# A helical minibinder against a Micromonosporaceae SH3 domain-containing protein

## The starting design

The starting design was a 69-residue, three-helix minibinder against an SH3 domain-containing protein from Micromonosporaceae. No binder here was made or assayed; all structures and binding effects are computed.

Target, possibly one domain of the protein: MRFSIARALRAGIAATLLTAGLGVATAQPAFAACGFSYVPSTNGDGSAIVKSGTWNLKDAYYADCANVGKVYGYDRVWLRCYVVNDYNNTWWYVRRDGTSLKGWISGDNIRIEEDISADYAYC

Starting binder: QKEEEEEYRELKKQWMKQISKYAIKKYPKISINDIFRIVHNALKKYSGQKAEVMLLNGLAEADKELKKQ

Predicted starting complex, target first:
Amino acid sequence: MRFSIARALRAGIAATLLTAGLGVATAQPAFAACGFSYVPSTNGDGSAIVKSGTWNLKDAYYADCANVGKVYGYDRVWLRCYVVNDYNNTWWYVRRDGTSLKGWISGDNIRIEEDISADYAYC
Amino acid sequence: QKEEEEEYRELKKQWMKQISKYAIKKYPKISINDIFRIVHNALKKYSGQKAEVMLLNGLAEADKELKKQ
Repeated sequence: MRFSIARALRAGIAATLLTAGLGVATAQPAFAACGFSYVPSTNGDGSAIVKSGTWNLKDAYYADCANVGKVYGYDRVWLRCYVVNDYNNTWWYVRRDGTSLKGWISGDNIRIEEDISADYAYC
Repeated sequence: QKEEEEEYRELKKQWMKQISKYAIKKYPKISINDIFRIVHNALKKYSGQKAEVMLLNGLAEADKELKKQ
């Protein structure tokens, strides 16, 4: 089991009062995902081009969420809506052009095709 | 209670849309993702205020922050 993380956290936390009392010492579950999924109902306007590389679409708006599919560099995605997550990063719920595949991608991995007439939607 | 949350969420969507369209046009050198993040944070700063106060102060705050970019 991966208890190395707990040891590293304990070393780093020793400098703070609150975390010194943490219920550290006992890990249990292996973590594989961000613990939730989200399919928004909002569907706005706009499109973007995926940046070079291969990128996972996620089931919610954090990098450690589960993968639901892939997009590839220079794919067009259709923007549905966006949020700003707890790490202050913009994430978009998109559909890969030519498919029914939908999922979340970081705004850092797409280049929005600017259109002043588009109704970009907040989720 | 649920109805109030839905009303607030819909109002925030309207303000994000209005302020963001203004900002996209005024600041074409700033990426849309950065504009939306900045506008979101500006409105969040005044969350819990009356609707008119949040909109007016949110717009002023967003414009101030966008000028720094």

The binder sat on the target through two helices. Helix 2 laid I32 and F36 on a patch formed by the target's Y82, W92, I112 and Y120, with N33, R37, H40 and N41 alongside. Helix 1 added M16 and I24 against target tyrosines, and lysines reaching the target's T42, D119 and Y122. Each candidate was built from and compared with the incumbent, the best design so far. Edits always refer to binder residues.

## The polar rim and helix 1

The first candidate was K17->Q + N33->Y + N41->Q. K17 had formed a salt bridge with target D119, N33 had hydrogen-bonded to target T90, W92 and G107, and N41 to target N88. Predicted affinity was lower. Q41 still bonded to N88, but Q17 lost the salt bridge, and Y33 traded the asparagine's hydrogen bonds for one to target D108. Either loss could have been responsible.

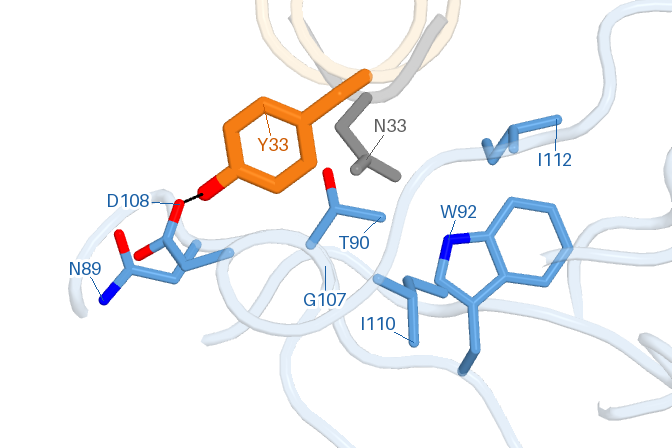
N33->Y near target T90, W92, G107 and D108, with the old side chain gray, the new one orange and target residues blue. The close-ups each come from a single predicted structure, whose polar contacts are dashed; only those that persist from model to model count as bonds in the text.

K13->E + K21->L + F36->Y changed a hydrogen-bond partner of target T42, a salt-bridge partner of target D119, and the ring lying on target Y82, W92 and Y120. The calculation strongly disfavored it and gave no reliable binding mode. Replacing two lysines, one with an acid, may have weakened attraction to the acidic stretch around D119.

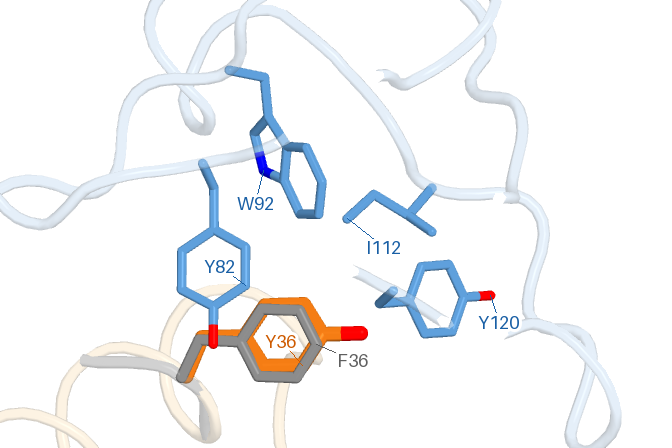
F36->Y laid onto the incumbent's pose, beside target Y82, W92, I112 and Y120.

In M16->V + I24->W, the methionine had rested on target Y82 and Y122, and the isoleucine on target Y120. This ranked far worse, with no trustworthy placement. Valine may have been too short to reach the tyrosines, or tryptophan too bulky.

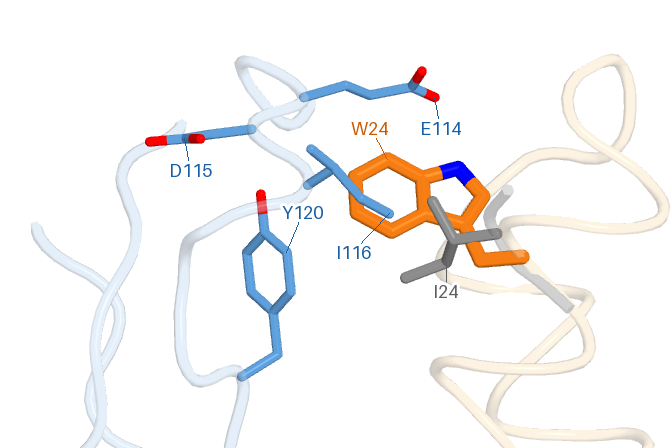
I24->W beside target E114, D115, I116 and Y120.

## The aromatic patch under helix 2

I32->V + F36->E altered the residue touching target I112 and Y120, along with the central phenylalanine. It was predicted to impair binding severely, and the complex was left uncertain. Burying a carboxylate among aromatic rings would likely be costly.

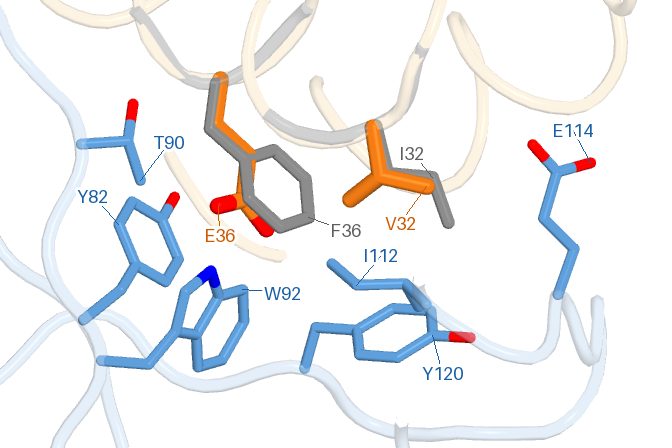
I32->V + F36->E laid onto the incumbent's pose, near target Y82, W92, I112 and Y120.

E7->K + F36->P paired a position lacking steady target contact with the same ring over target Y82, W92 and Y120. It ranked much lower and could not be placed reliably. Proline probably disrupted helix 2, besides covering less of the patch.

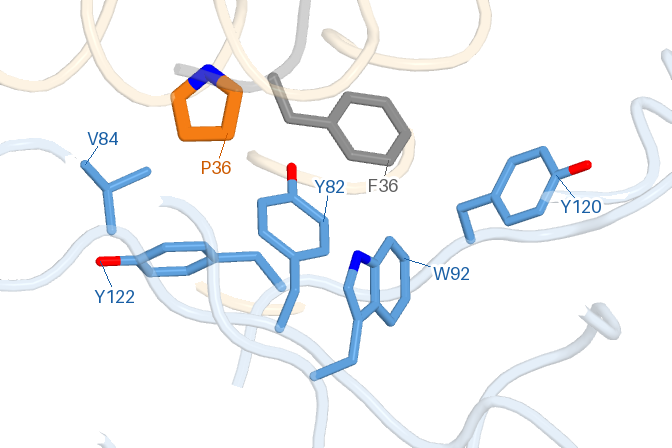
F36->P laid onto the incumbent's pose, facing target Y82, W92 and Y120.

F36->Y + R37->A changed that ring and the arginine lying against target V84 and N88. Predicted affinity was essentially unchanged. The binder shifted: Y36 touched target Y82, T90 and W92, A37 touched only N88, and binder K21 lost its salt bridge while I24 left target Y120. Tyrosine could thus be accommodated, suggesting that the lysine edits contributed to the earlier F36->Y result.

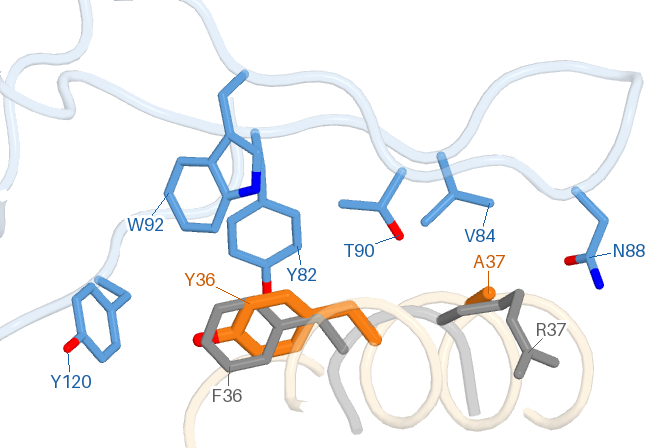
F36->Y + R37->A among target Y82, V84, N88, T90 and W92.

## Polar contacts along both helices

K13->V + K17->Y + N33->D replaced the lysines reaching target T42 and D119, and the asparagine bonded to target T90, W92 and G107. The calculation heavily disfavored it, yielding no dependable complex. Aspartate lacks the amide's hydrogen-bond donor and would sit near target D108, so it may have compounded the loss of positive charge.

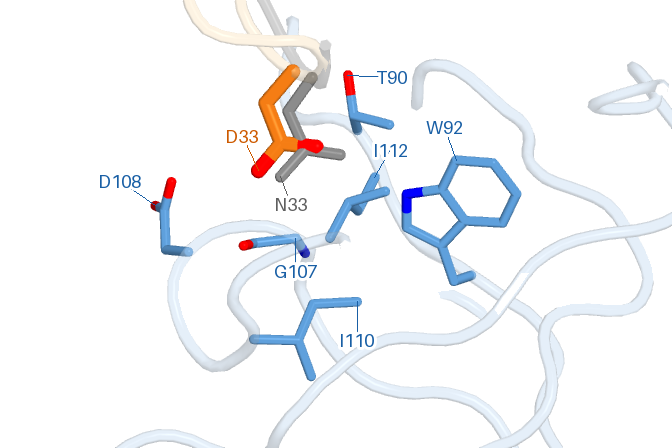
N33->D laid onto the incumbent's pose, near target T90, W92, G107 and D108.

K17->H + R37->Y put rings in place of the lysine paired with target D119 and the arginine on target V84 and N88. Predicted affinity was far lower, and the binder's position was unresolved. Both long, flexible cations had become stiffer, largely neutral groups, which may have fitted the rim poorly.

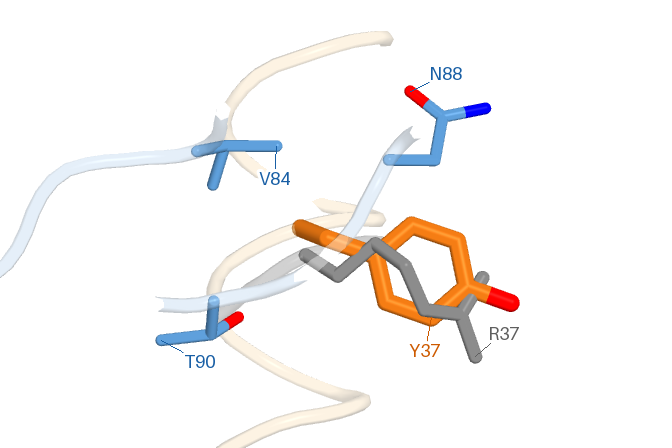
R37->Y beside target V84, N88 and T90.

In H40->D + Q49->E, the histidine had touched target V84 and hydrogen-bonded to target Y122, while the loop glutamine had no steady partner. The candidate ranked better and became the incumbent, carrying both edits forward. D40 touched only V84, E49 stayed unengaged, and binder R37 lost contact with V84. These contacts did not explain the gain.

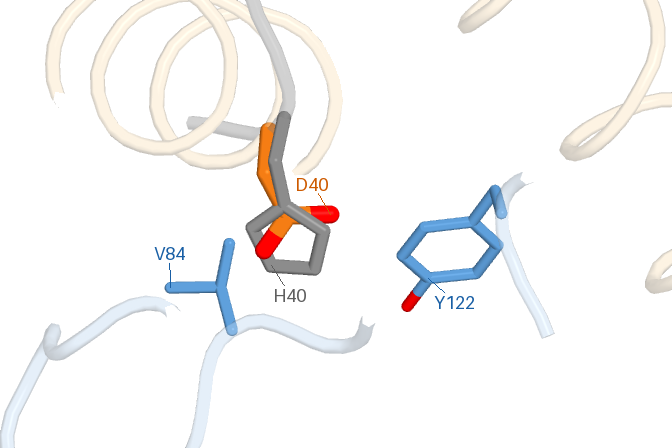
H40->D beside target V84 and Y122.

## Helix 2 and its neighbors on helix 1

I32->L + N33->Q + F36->M changed the isoleucine, now touching target I112, E114 and Y120, the asparagine at target T90, W92 and G107, and the ring on the aromatic patch. It ranked far below the incumbent. The binder moved but kept most contacts, although Q33 lacked the backbone hydrogen bond to T90. The longer amide or altered hydrophobic shapes may have fitted less snugly.

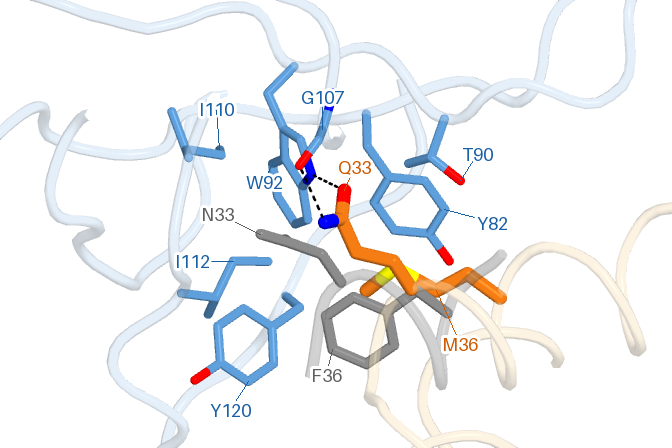
N33->Q + F36->M near target Y82, T90, W92 and G107, with the old binder laid onto the new pose.

I32->V + F36->P + R37->K altered the same hydrophobic pair and the arginine against target N88. A large impairment of binding was predicted, with no credible placement. Proline within the helix was again the likeliest cause.

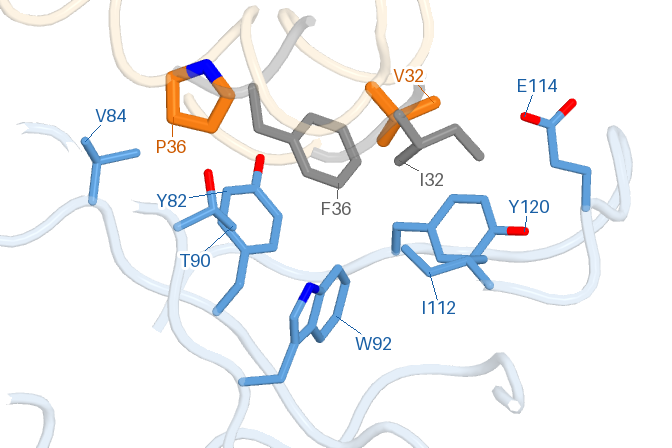
I32->V + F36->P laid onto the incumbent's pose, near target Y82, W92, I112 and Y120.

I32->N + N41->D + K44->M replaced the isoleucine on target I112, E114 and Y120, the hydrogen-bond partner of target N88, and a lysine grazing target V84. This ranked much worse and left the binding mode undefined. A polar amide was probably a poor match for I112 and Y120.

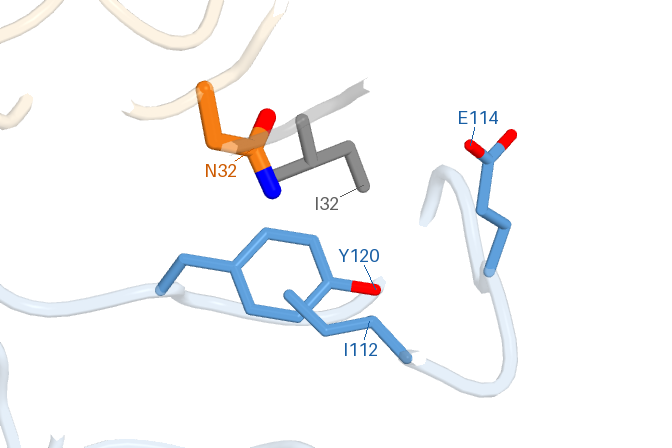
I32->N laid onto the incumbent's pose, beside target I112, E114 and Y120.

M16->F + I24->R + K44->L changed that lysine and the helix 1 residues covering target Y82, Y122 and Y120. The calculation disfavored it by a wide margin and found no convincing arrangement. Phenylalanine may have crowded the tyrosines, and arginine put charge at a nonpolar contact.

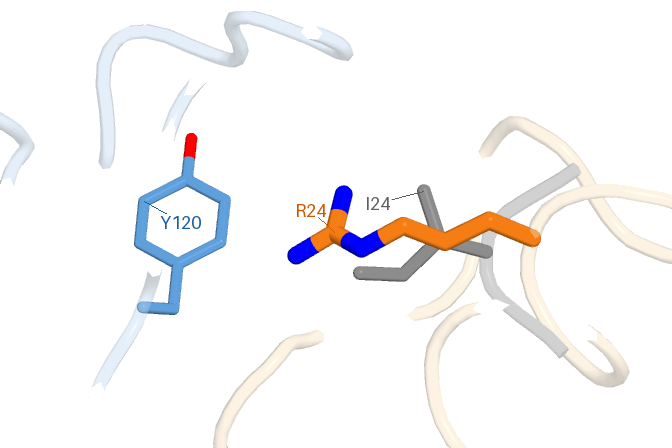
I24->R laid onto the incumbent's pose, beside target Y120.

Before R37->Q + D40->E + N41->L, the arginine and asparagine had met target N88, and the aspartate target V84. Predicted affinity was much lower. In a shifted complex, Q37 gained hydrogen bonds to target T90 and E40 stayed on V84, but L41 only brushed N88. The new bonds apparently did not offset the lost one or the movement.

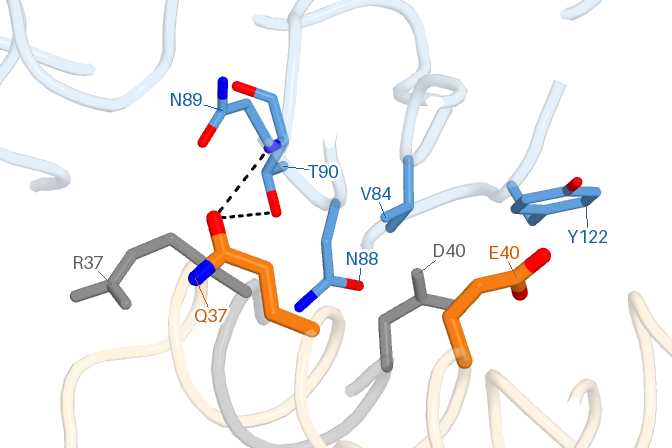
R37->Q + D40->E near target V84, N88 and T90, with the old binder laid onto the new pose.

M16->L + I32->V + N33->L altered contacts with target Y82 and Y122, with target I112, E114 and Y120, and with target T90, W92 and G107, respectively. It ranked far lower, without a reliable complex. Leucine could not make N33's side-chain hydrogen bonds, a plausible part of the cost.

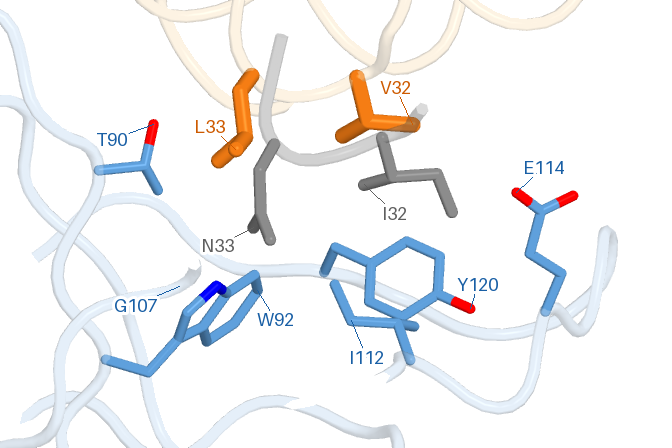
I32->V + N33->L laid onto the incumbent's pose, near target T90, W92, G107 and I112.

Q14->K + F36->L combined a position without steady contact and the ring on target Y82, W92 and Y120. It ranked about level with the incumbent, which was retained. L36 kept Y82 and W92 but not Y120. As the binder shifted, its K44 bonded to the backbone of target V84 and its I32 left target E114. Position 36 apparently did not require a ring.

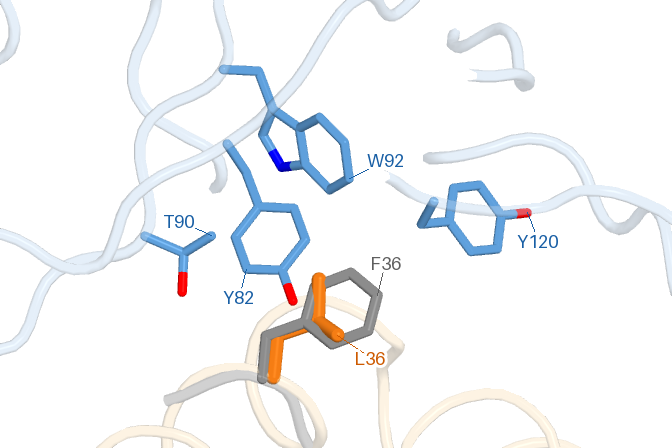
F36->L facing target Y82, T90, W92 and Y120.

M16->R + I32->V + R37->K changed the methionine on target Y82 and Y122, the isoleucine on target I112, E114 and Y120, and the arginine on target N88. The candidate was strongly disfavored by the calculation. R16 lost Y82, V32 lost E114, and K37 added target N89. The binder moved, costing K12 its hold on target Y122 and K13 its bond to target T42, so a loosened helix 1 may explain the drop.

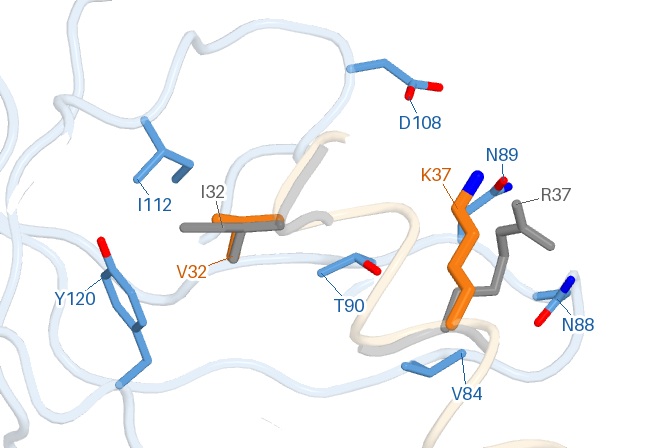
I32->V + R37->K near target N88, N89, I112 and Y120.

## The periphery and the aromatic patch

W15->F + D34->N + E65->Q involved only residues without steady target contact. It was predicted to improve binding, and all three edits passed into the new incumbent. F15 met I5, L9 and I13 in the target's hydrophobic N-terminal segment, while N34 and Q65 stayed unengaged. With a shift, binder R37 and K44 bonded to the backbone of target N88 and V84, and N41 lost its bond. The added nonpolar contact or the removal of two negative charges may have helped.

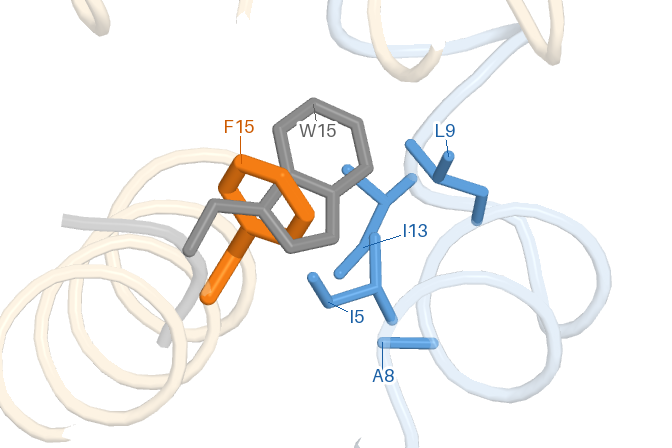
W15->F beside target I5, A8, L9 and I13, with the old binder laid onto the new pose.

In E7->K + F36->L + S47->R, the glutamate had no steady partner, the phenylalanine lay on target Y82, W92 and Y120, and the serine skimmed target L18. The candidate ranked higher and became the incumbent. L36 again touched Y82 and W92, and neither K7 nor R47 made steady contact. The binder shifted, restoring N41's bond to target N88 but losing K17's salt bridge, K44's backbone bond and K25's contact with target I116. Since F36->L had earlier appeared in a level result, the added positive charge or the changed background may have mattered.

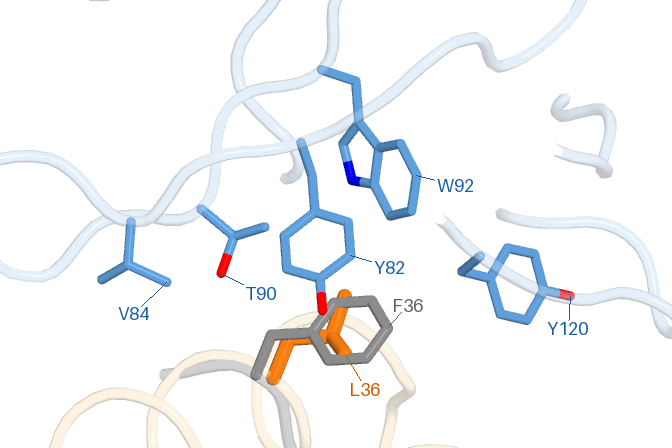
F36->L among target Y82, V84, T90, W92 and Y120.

## The resulting interface

The best design carried E7->K + W15->F + D34->N + F36->L + H40->D + S47->R + Q49->E + E65->Q. It ranked far better than the start, with a confidently predicted interface.

Best binder: QKEEEEKYRELKKQFMKQISKYAIKKYPKISINNILRIVDNALKKYRGEKAEVMLLNGLAEADKQLKKQ

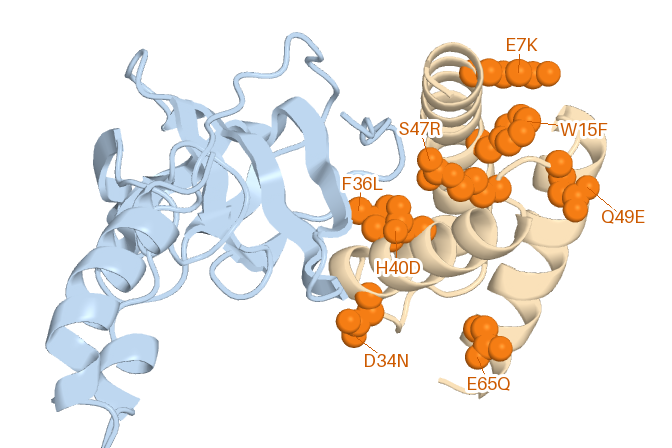
The final complex, with the target pale blue, the binder pale orange and side chains differing from the start as orange spheres.

## What the target wants from a binder

The predictions favored a hydrophobic center of moderate bulk: binder M16 on target Y82 and Y122, I24 on Y120, I32 on I112 and Y120, and leucine or phenylalanine at 36 on Y82 and W92, where tyrosine was also tolerated once. Beside it they favored the short amide of N33, bonded to target T90, W92 and G107. Every candidate changing 16, 24, 32 or 33 ranked lower, though none changed one alone.

At the rim, the calculations favored helix 1 lysines at 12, 13, 17 and 21, facing target Y122, T42 and D119. The best design also placed R37 and N41 against target N88 and a short D40 against V84. The later predicted gains accompanied a more positive binder surface, although the first added acids, so charge alone was no rule.

The predictions argued against proline or an acid at 36, polar or charged replacements at 16, 24 and 32, and removing the helix 1 lysines that face the target.